The target was methylated-DNA--protein-cysteine methyltransferase from Oceanobacillus.

Target sequence: MDRNVDVIYFSSLKSNGECMILAATEKGLCWAGGFNETEEDMKTWLLKQNPDQSFERNEEKLQFYKRAFENYFSGEKKMLDVPLDLKGTAFQLAVWEALQHIPYGETRTYSEIAEAIGNPKSIRAVGTAIGRNPVLIAVPCHRVIQKNGTLGGFRAGLTLKKSLLQLEGA

Starting antibody Fv, with the heavy and light chains each numbered sequentially: VH: EVQLQQSGPELVKPGASVKISCKASGYTFTEYSMNWVKQSPEKSLEWIGEMVPILNVATYNQNFKAKATLTVDQSSSTAYMQLKSLTSEDSAVYYCARQFQGESTNGLIIFDVWGTGTTVTVSS VL: DIQMTQSPASLSASVGATVTITCRTSENANKRLAWYQQRQGKSPQLLVYAASNLLDGVPSRFSGSGSGTQYSLKINSLQSEDVARYYCQHAGLFSATFGGGTQLEIK

In silico complex, binder last:
């Protein structure tokens, strides 16, 4: 199947002296990176999905998303309600959809996510799909923790994961 | 070498406020949380709260929510704790402490480097 | 919050002896227990984490053990520099609770 390839627009968001890359198509946000991820990391990731992908730095196209993230980081908004343009396997998309239903300030375990997608024996595969989340925060993988109460993994590092949970009052 | 240097001793009157500093060196300040601990004769050691500098957010022990405010200045790698409405029960040694990030800890609050300590004395 | 009972409150032993300090928790601590040493006039120092893992640089005469609700710090071949106050600590993701401490002296 030949897919139409939208231009991916991207920009940098600065918060507390740190920099985060956001990228979107005309359909919605398709990438949100951690503070440890560069423009090249974003491009490498998205080129694996489509080797012919083109990119354009564009402040205007990203302004809506940057403002939404700024409002989230300030604590003024509990919802990061933006359009998403997620690409993945059917299993990945089911997992990422389940993550989006975790309320602000709440957590779930990996086994609870596996149950939510109707596949309770797939806990390891769920964890892998959570780790492959392309849009941090807006797809709230940081809200999934281990059953034993420790953090588990997070693509952007555990310090940021803990800080996001603290911001949310979890 | 990782070091946490705290401000000097404070002698204050009841009802006053005090702000204690903790200057970090020898590591990347935003990669670790900074914690505060009270040491008093009556209650020994009590955890006050945890400040995670990367987003400038803090979590507090319920017993200290009305007493302490944790802040950071990332540009100077310095953490601060303000204590307000001081009473004689607040007379103690206060420590800042960096969260330990050993392989098996995975976000748990354990402290590998402690500050030099700041003695606060509230006169009666 | 988890309750921590540390015993004994104080103890005295000769150089070369073996001593044991105990920390009991009100509920299963899942080996999320740390031990600290605080010498007179100094800041605390981490000795043991995750119940039994010795921090690099801590002498091998120190060891931690335990599971469930009962944990111990053991000091073999006690040295004069081991005179200190010792604390256990339960480690949560958003909380920390200390035991009452144990003062160790040399006879």
């Amino acid at each position: 199947m030949d897919r139409n390839v939208d231009v991916i627009y991207f920009s940098s968001l600065k918060s507390n002296g740190e920099c985060m890359i956001l990228a979107a198509t005309e359909k919605g946000l398709c990438w949100a990176g951690g503070f440890n991820e560069t423009e090249e990391d974003m491009k490498t990731w998205l080129l694996k999905q489509n080797p012919d992908q083109s990119f354009e730095r564009n402040e205007e196209k990203l302004q809506f998303y940057k403002r939404a993230f700024e409002n989230y980081f300030s604590g003024e908004k509990k919802m990061l309600d933006v359009p998403l343009d997620l690409k993945g396997t059917a299993f990945q998309l089911a997992v990422w959809e389940a993550l989006q239903h975790i309320p602000y300030g709440e957590t779930r375990t990996y086994s609870e996510i596996a149950e939510a997608i109707g596949n309770p024996k797939s806990i390891r595969a769920v964890g892998t799909a959570i780790g492959r989340n392309p849009v941090l925060i807006a797809v709230p993988c940081h809200r999934v923790i281990q059953k034993n109460g420790t953090l588990g993994g997070f693509r952007a590092g555990l310090t940021l994961k803990k800080s996001l949970l603290q911001l949310e009052g979890a | 070498e990782v070091q946490l240097q705290q401000s000097g001793p404070e002698l204050v009157k009841p009802g006053a406020s005090v702000k204690i500093s903790c200057k970090a060196s020898g590591y990347t300040f935003t990669e670790y949380s900074m914690n505060w601990v009270k040491q008093s004769p009556e209650k020994s050691l009590e955890w006050i709260g945890e400040m995670v500098p990367i987003l400038n957010v803090a979590t507090y022990n319920q017993n200290f929510k009305a007493k302490a405010t944790l802040t950071v200045d990332q540009s100077s790698s310095t953490a601060y704790m303000q204590l307000k409405s001081l009473t004689s029960e607040d007379s103690a040694v206060y420590y800042c402490a960096r969260q330990f990030q050993g392989e098996s800890t995975n976000g748990l609050i354990i402290f590998d480097v402690w500050g030099t300590g700041t003695t606060v004395t509230v006169s009666s | 919050d988890i309750q921590m009972t540390q015993s004994p409150a104080s103890l005295s032993a000769s150089v070369g002896a073996t001593v044991t300090i105990t920390c009991r928790t009100s509920e299963n601590a899942n080996k999320r227990l740390a031990w600290y040493q605080q010498r007179q006039g100094k800041s605390p120092q981490l000795l043991v984490y995750a119940a039994s893992n010795l921090l690099d640089g801590v002498p091998s005469r120190f060891s931690g053990s335990g599971s469930g609700t009962q944990y111990s710090l053991k000091i073999n071949s006690l040295q004069s520099e081991d005179v200190a106050r010792y604390y256990c600590q339960h480690a949560g993701l958003f909380s920390a609770t200390f035991g009452g401490g144990t003062q160790l002296e040399i006879k």

All structures and outcomes described here came from computational prediction, and none was confirmed by experiment.

In round 1, heavy N106G + L108T was predicted to boost binding. In CDR-H3, heavy N106 had rested against target T150, L151 and G152 and hydrogen-bonded to the backbone of the last two. Glycine kept only the backbone-to-backbone bond with L151. Heavy L108 had leaned on target T150, whereas threonine just grazed that area. The reduced contacts did not explain the gain, though glycine may have let the loop bend more easily. Both mutations were kept.

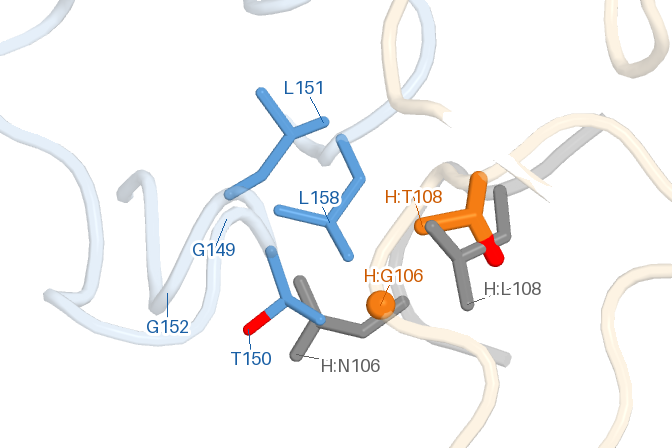
Heavy N106G + L108T beside target T150, L151 and G152, with old side chains in gray, new ones in orange and target residues in blue. Throughout, dashed lines are the polar contacts of just the one model drawn; some don't hold up in repeat predictions, and the text doesn't count them.

Swapped into the best design so far in round 2, heavy E31T + L55G severely impaired predicted binding. Heavy position 31 retained its backbone hydrogen bond to target T159. Heavy L55, in CDR-H2, had filled a largely hydrophobic patch formed by target F35, F73, L160, S163 and L164, and glycine offered only a backbone bond to target N16. Nearby, heavy I54 traded target L160 for T159, and heavy V57 lost target S163. Vacating the patch was the likeliest cause, and the pair was discarded.

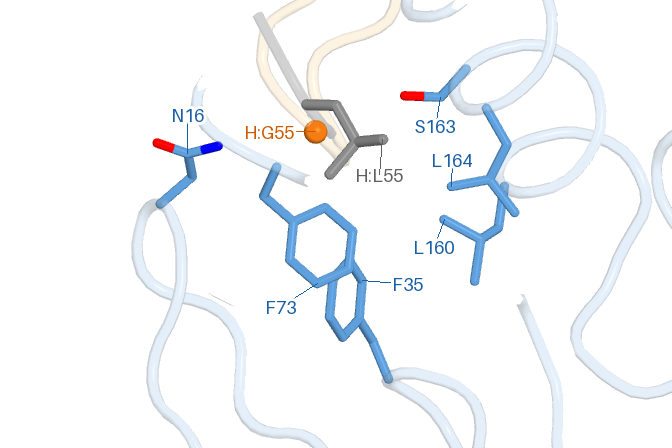
Heavy L55G among target N16, F35, F73, L160, S163 and L164.

The round 3 variant, heavy V52L + A58T, was a better predicted binder than the best design so far. The longer leucine at heavy position 52 lay against target K162 and S163, where valine had met S163 and Q166. Heavy position 58, previously only brushing target Q166, formed a backbone hydrogen bond to it, while heavy E50 lost its own bond to Q166. CDR-H2 may have settled more snugly along this target helix, but neither mutation could be credited alone. Both were carried forward.

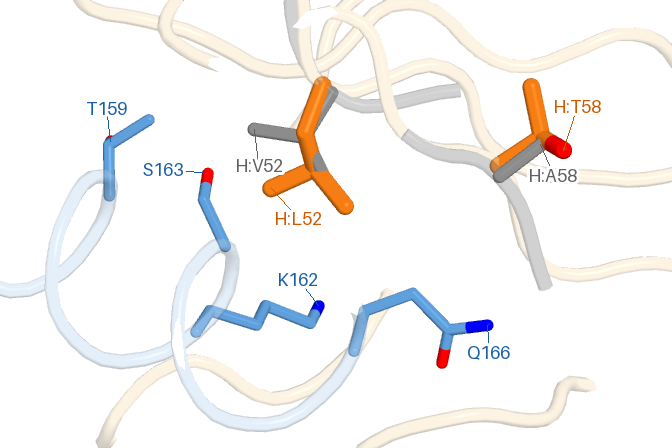
Heavy V52L + A58T beside target T159, K162, S163 and Q166.

Round 4 evaluated heavy E31S + T105A + I109T + light N30K, and the prediction for binding was favorable. Heavy I109 had scarcely reached target K162, whereas threonine hydrogen-bonded to it, a suitable pairing for a charged amine. Light K30 lay against target N148, which asparagine had only skimmed, and light R32 gained contact with target T150. Heavy S31 preserved the backbone bond to target T159, and heavy A105 gave up a marginal contact with T150. The added contacts plausibly helped, and all four mutations were retained.

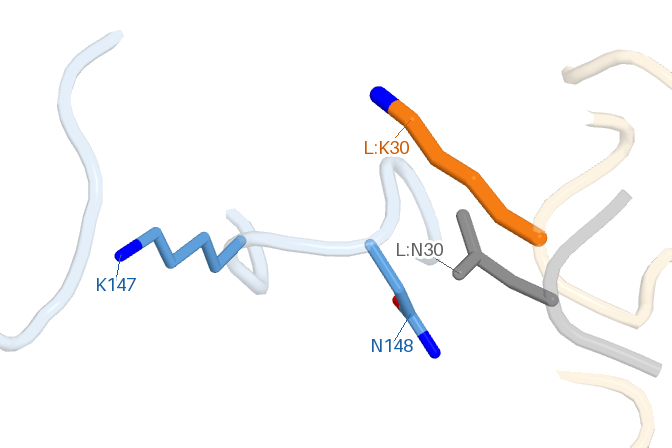
Light N30K beside target K147 and N148.

Carrying heavy Q101L + light L55A, the modelled complex of round 5 appeared about as stable as the best design so far. Leucine could not reproduce the hydrogen bond from heavy Q101 to target T159, and light position 55 had no consistent target contact before or after. The lost bond therefore seemed to contribute little. Neither mutation was adopted.

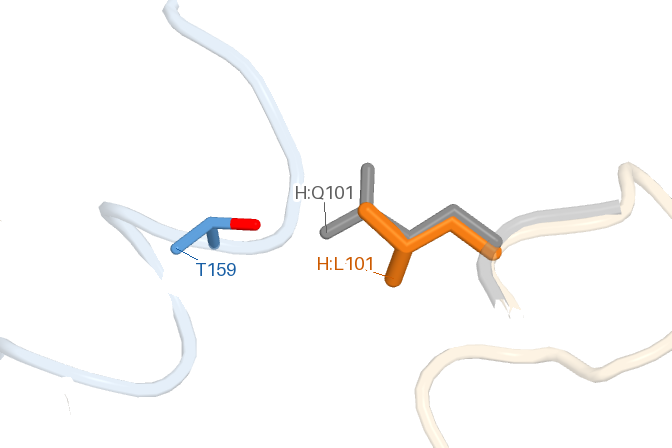
Heavy Q101L beside target T159.

For predicted binding, heavy S31T + T58L + G106M + G107V in round 6 was strongly detrimental. Heavy positions 31 and 58 kept their backbone bonds to the target. Replacing the two glycines, however, removed the backbone bonds from heavy G106 to target L151 and from heavy G107 to target K162, leaving only glancing contacts. Light L93 also lost target G149. The new side chains, perhaps especially the branched valine, probably disfavored the loop shape that presented this backbone. The set was rejected.

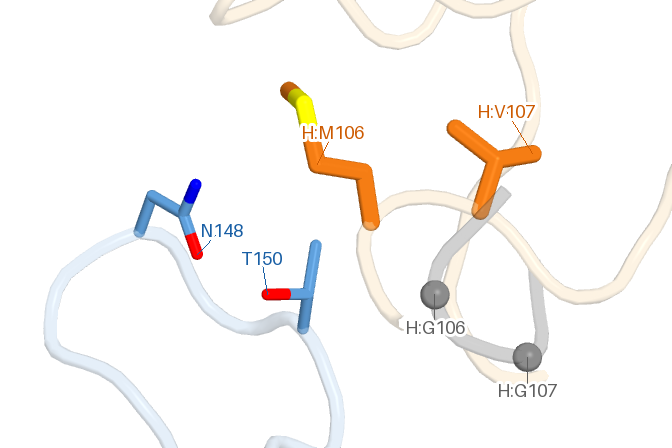
Heavy G106M + G107V near target N148 and T150, with the earlier binder superimposed on the new pose.

In round 7, heavy V57I + G106R was predicted to reduce binding. Like valine, heavy I57 contacted target S163, Q166 and L167. Heavy R106 kept the backbone bond to target L151 and added contact with G152 and L158. Elsewhere, heavy T30 lost a hydrogen bond to target E18, heavy L52 lost target S163, and heavy L55 lost target L164. Accommodating the larger residues may have shifted the binder at the expense of CDR-H1 and CDR-H2. Both mutations were dropped.

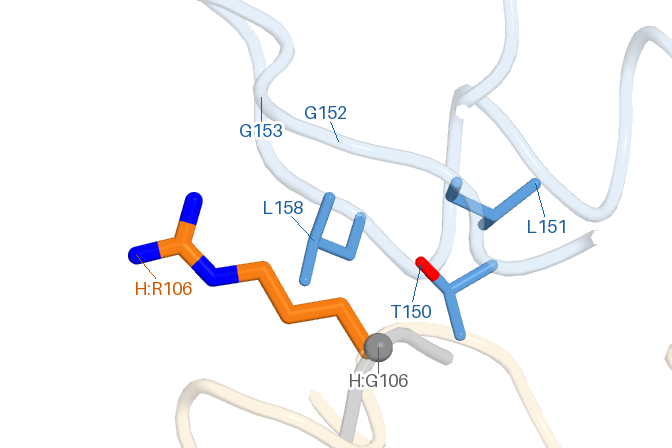
Heavy G106R beside target T150, L151, G152 and L158.

Introduced into the best design so far in round 8, heavy Y32N + L52Y impaired computed binding. Heavy position 32 remained at the fringe of target T159. Heavy Y52 kept the leucine's contacts, reached target T159 and Q166, and hydrogen-bonded to K162, but heavy I54 came away from target T159 and L160. Gains at one residue may thus have cost a neighbor more valuable packing, although an effect of Y32N could not be excluded. The pair was not kept.

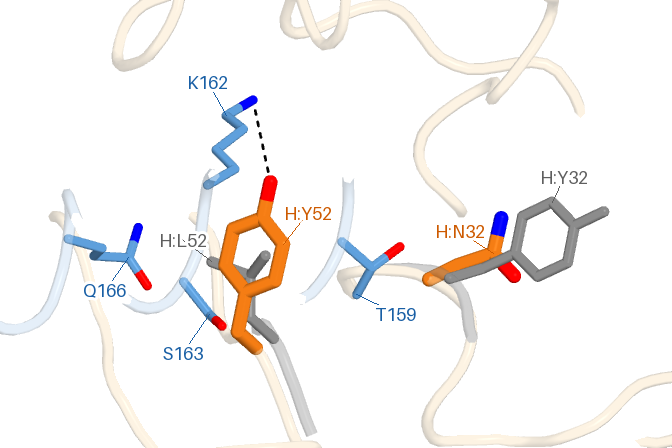
Heavy Y32N + L52Y beside target T159, K162, S163 and Q166.

The round 9 variant, heavy L52R + light K30Q + L93W + F94E, was a far worse predicted binder than the best design so far. It could not be placed reliably on the target, so its contacts were unknown. Previously, light L93 had covered target G149, T150 and L151, light F94 had covered K162, L165 and Q166, and light K30 had met N148. Plausible liabilities included crowding by tryptophan, a carboxylate next to target L165, and a positive arginine next to target K162. All four mutations were discarded.

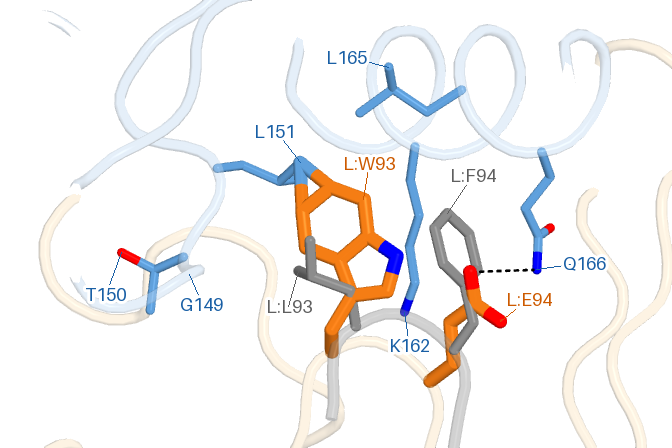
Light L93W + F94E with target G149, T150, L151, K162, L165 and Q166.

Round 10 evaluated heavy E50D + light F94L, and the prediction was strongly unfavorable. The shorter aspartate kept the salt bridge to target K162 and added a hydrogen bond to Q166. Light L94 still touched target K162 and Q166 but no longer reached L165. Heavy G107 lost its bond to K162 as heavy Q99 gained one, and heavy I54 lost target T159. The new polar contacts apparently could not offset the missing aromatic ring and the rearrangement around the lysine. The pair was rejected.

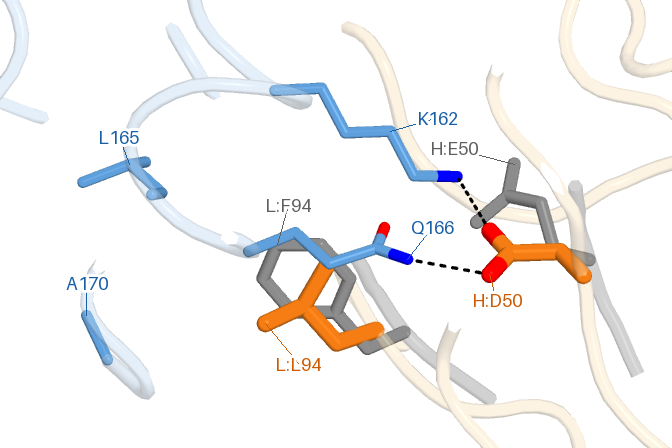
Heavy E50D + light F94L beside target K162, L165 and Q166.

With heavy S31R + L52F in round 11, the modelled complex appeared about as stable as the best design so far. Heavy R31 added a salt bridge to target E18 while keeping the backbone bond to T159. Heavy F52 retained target K162 and S163, and both it and heavy T59 gained packing against Q166. These gains may have been balanced by the loss of heavy P53's backbone bond to target N16 and heavy I54's contact with T159. Tolerance of phenylalanine also suggested that ring size alone had not caused the round 8 result. Neither mutation was adopted.

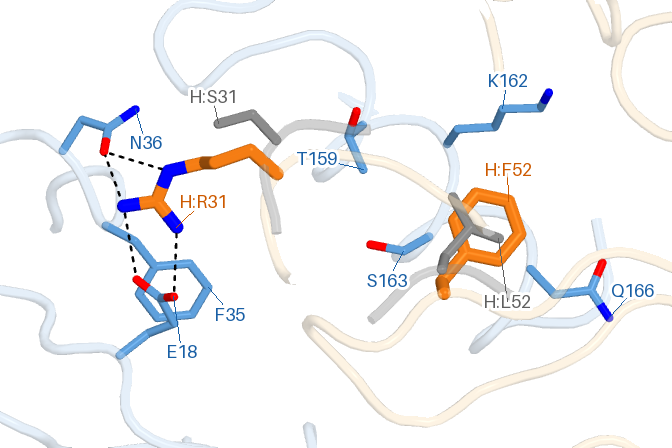
Heavy S31R + L52F with target E18, T159, K162, S163 and Q166.

For predicted binding, heavy S33R + L52F + N56D + light L93V in round 12 was highly detrimental, and no dependable binding geometry emerged. Heavy S33 and N56 had only grazed target T159 and N16, respectively, whereas light L93 had spanned the target loop from G149 to L151. Because heavy L52F had just been tolerated, the new charges or the shorter valine were likelier causes, but they could not be separated. The set was dropped.

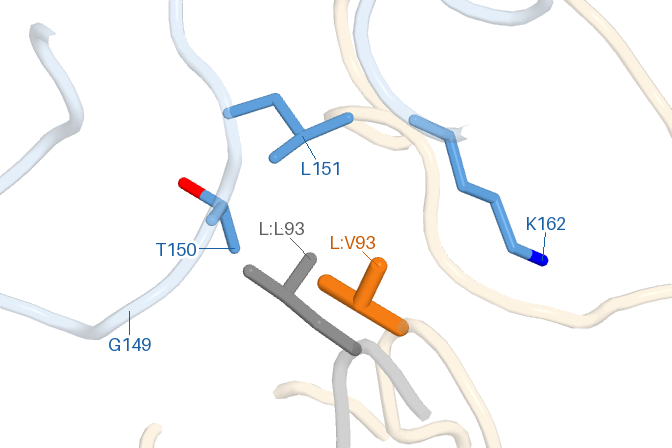
Light L93V with target G149, T150, L151 and K162.

In round 13, heavy L55N + N56D + light L93T + F94M was predicted to reduce binding sharply. The binder's position was again too uncertain to assign contacts. Polar residues replaced the leucines that had faced the target's F35 and F73 patch and its L151 loop, and the aromatic ring beside target L165 was removed. Weaker hydrophobic packing was a reasonable explanation, though heavy N56D, shared with round 12, may have contributed. None was retained.

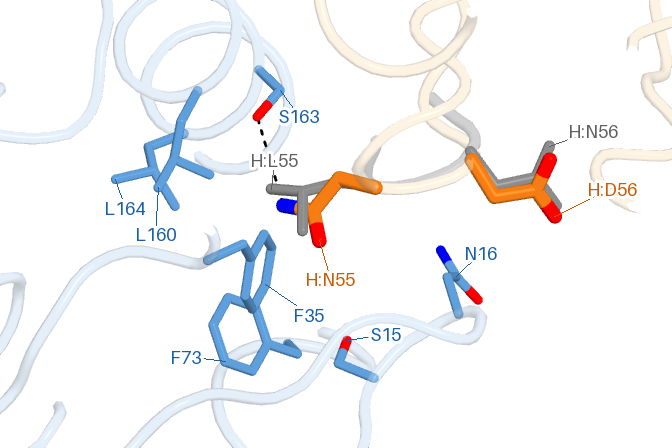
Heavy L55N + N56D with target N16, F35, F73, L160 and L164.

Swapped into the best design so far in round 14, heavy S31H + P53S left predicted binding essentially unchanged. Heavy positions 31 and 53 kept their hydrogen bonds to target T159 and N16, respectively. Both bonds used the binder's backbone, which probably explained the tolerance of different side chains. The pair was not adopted.

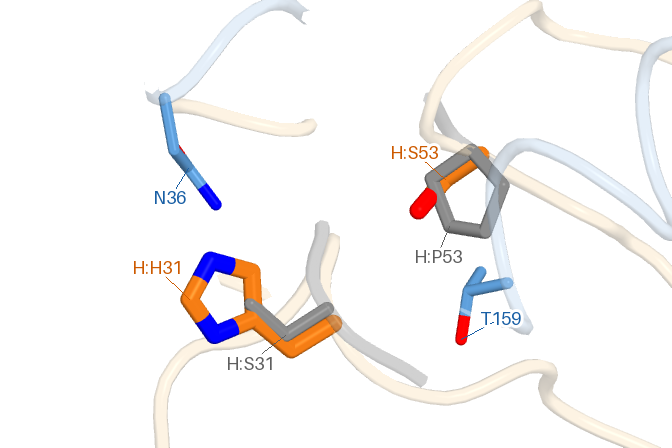
Heavy S31H + P53S near target N36 and T159.

The best design overall was that of round 4, carrying heavy E31S + V52L + A58T + T105A + N106G + L108T + I109T + light N30K. It was predicted to bind far better than the starting antibody, with a confidently modelled interface.

Final sequence: VH: EVQLQQSGPELVKPGASVKISCKASGYTFTSYSMNWVKQSPEKSLEWIGEMLPILNVTTYNQNFKAKATLTVDQSSSTAYMQLKSLTSEDSAVYYCARQFQGESAGGTTIFDVWGTGTTVTVSS VL: DIQMTQSPASLSASVGATVTITCRTSENAKKRLAWYQQRQGKSPQLLVYAASNLLDGVPSRFSGSGSGTQYSLKINSLQSEDVARYYCQHAGLFSATFGGGTQLEIK

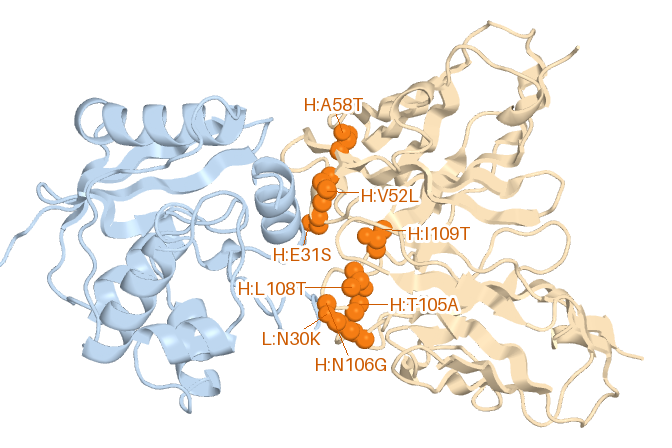
The final complex, with the target in pale blue, the binder in pale orange and side chains that differ from the start as orange spheres.

Overall, the predictions favored hydrophobic coverage of the target helix from L158 to L167 and the adjoining F35 and F73. Aliphatic side chains at heavy I54, L55 and V57 supplied it, with leucine or phenylalanine at heavy position 52 and an aromatic ring at light F94. Light L93 covered the neighboring target loop, flanked by light K30 and R32. The predictions also favored polar partners around target K162: glutamate at heavy position 50, threonine at heavy position 109, and the backbones of heavy G107 and light L93. Glycine suited heavy positions 106 and 107, whereas heavy position 31 accepted varied side chains.

Since mutations always came in groups, these individual preferences remained inferences. The changes to avoid appeared to be shrinking heavy L55, light L93 or light F94 or making them polar, enlarging the CDR-H3 glycines, and adding contacts at the cost of existing CDR-H2 packing.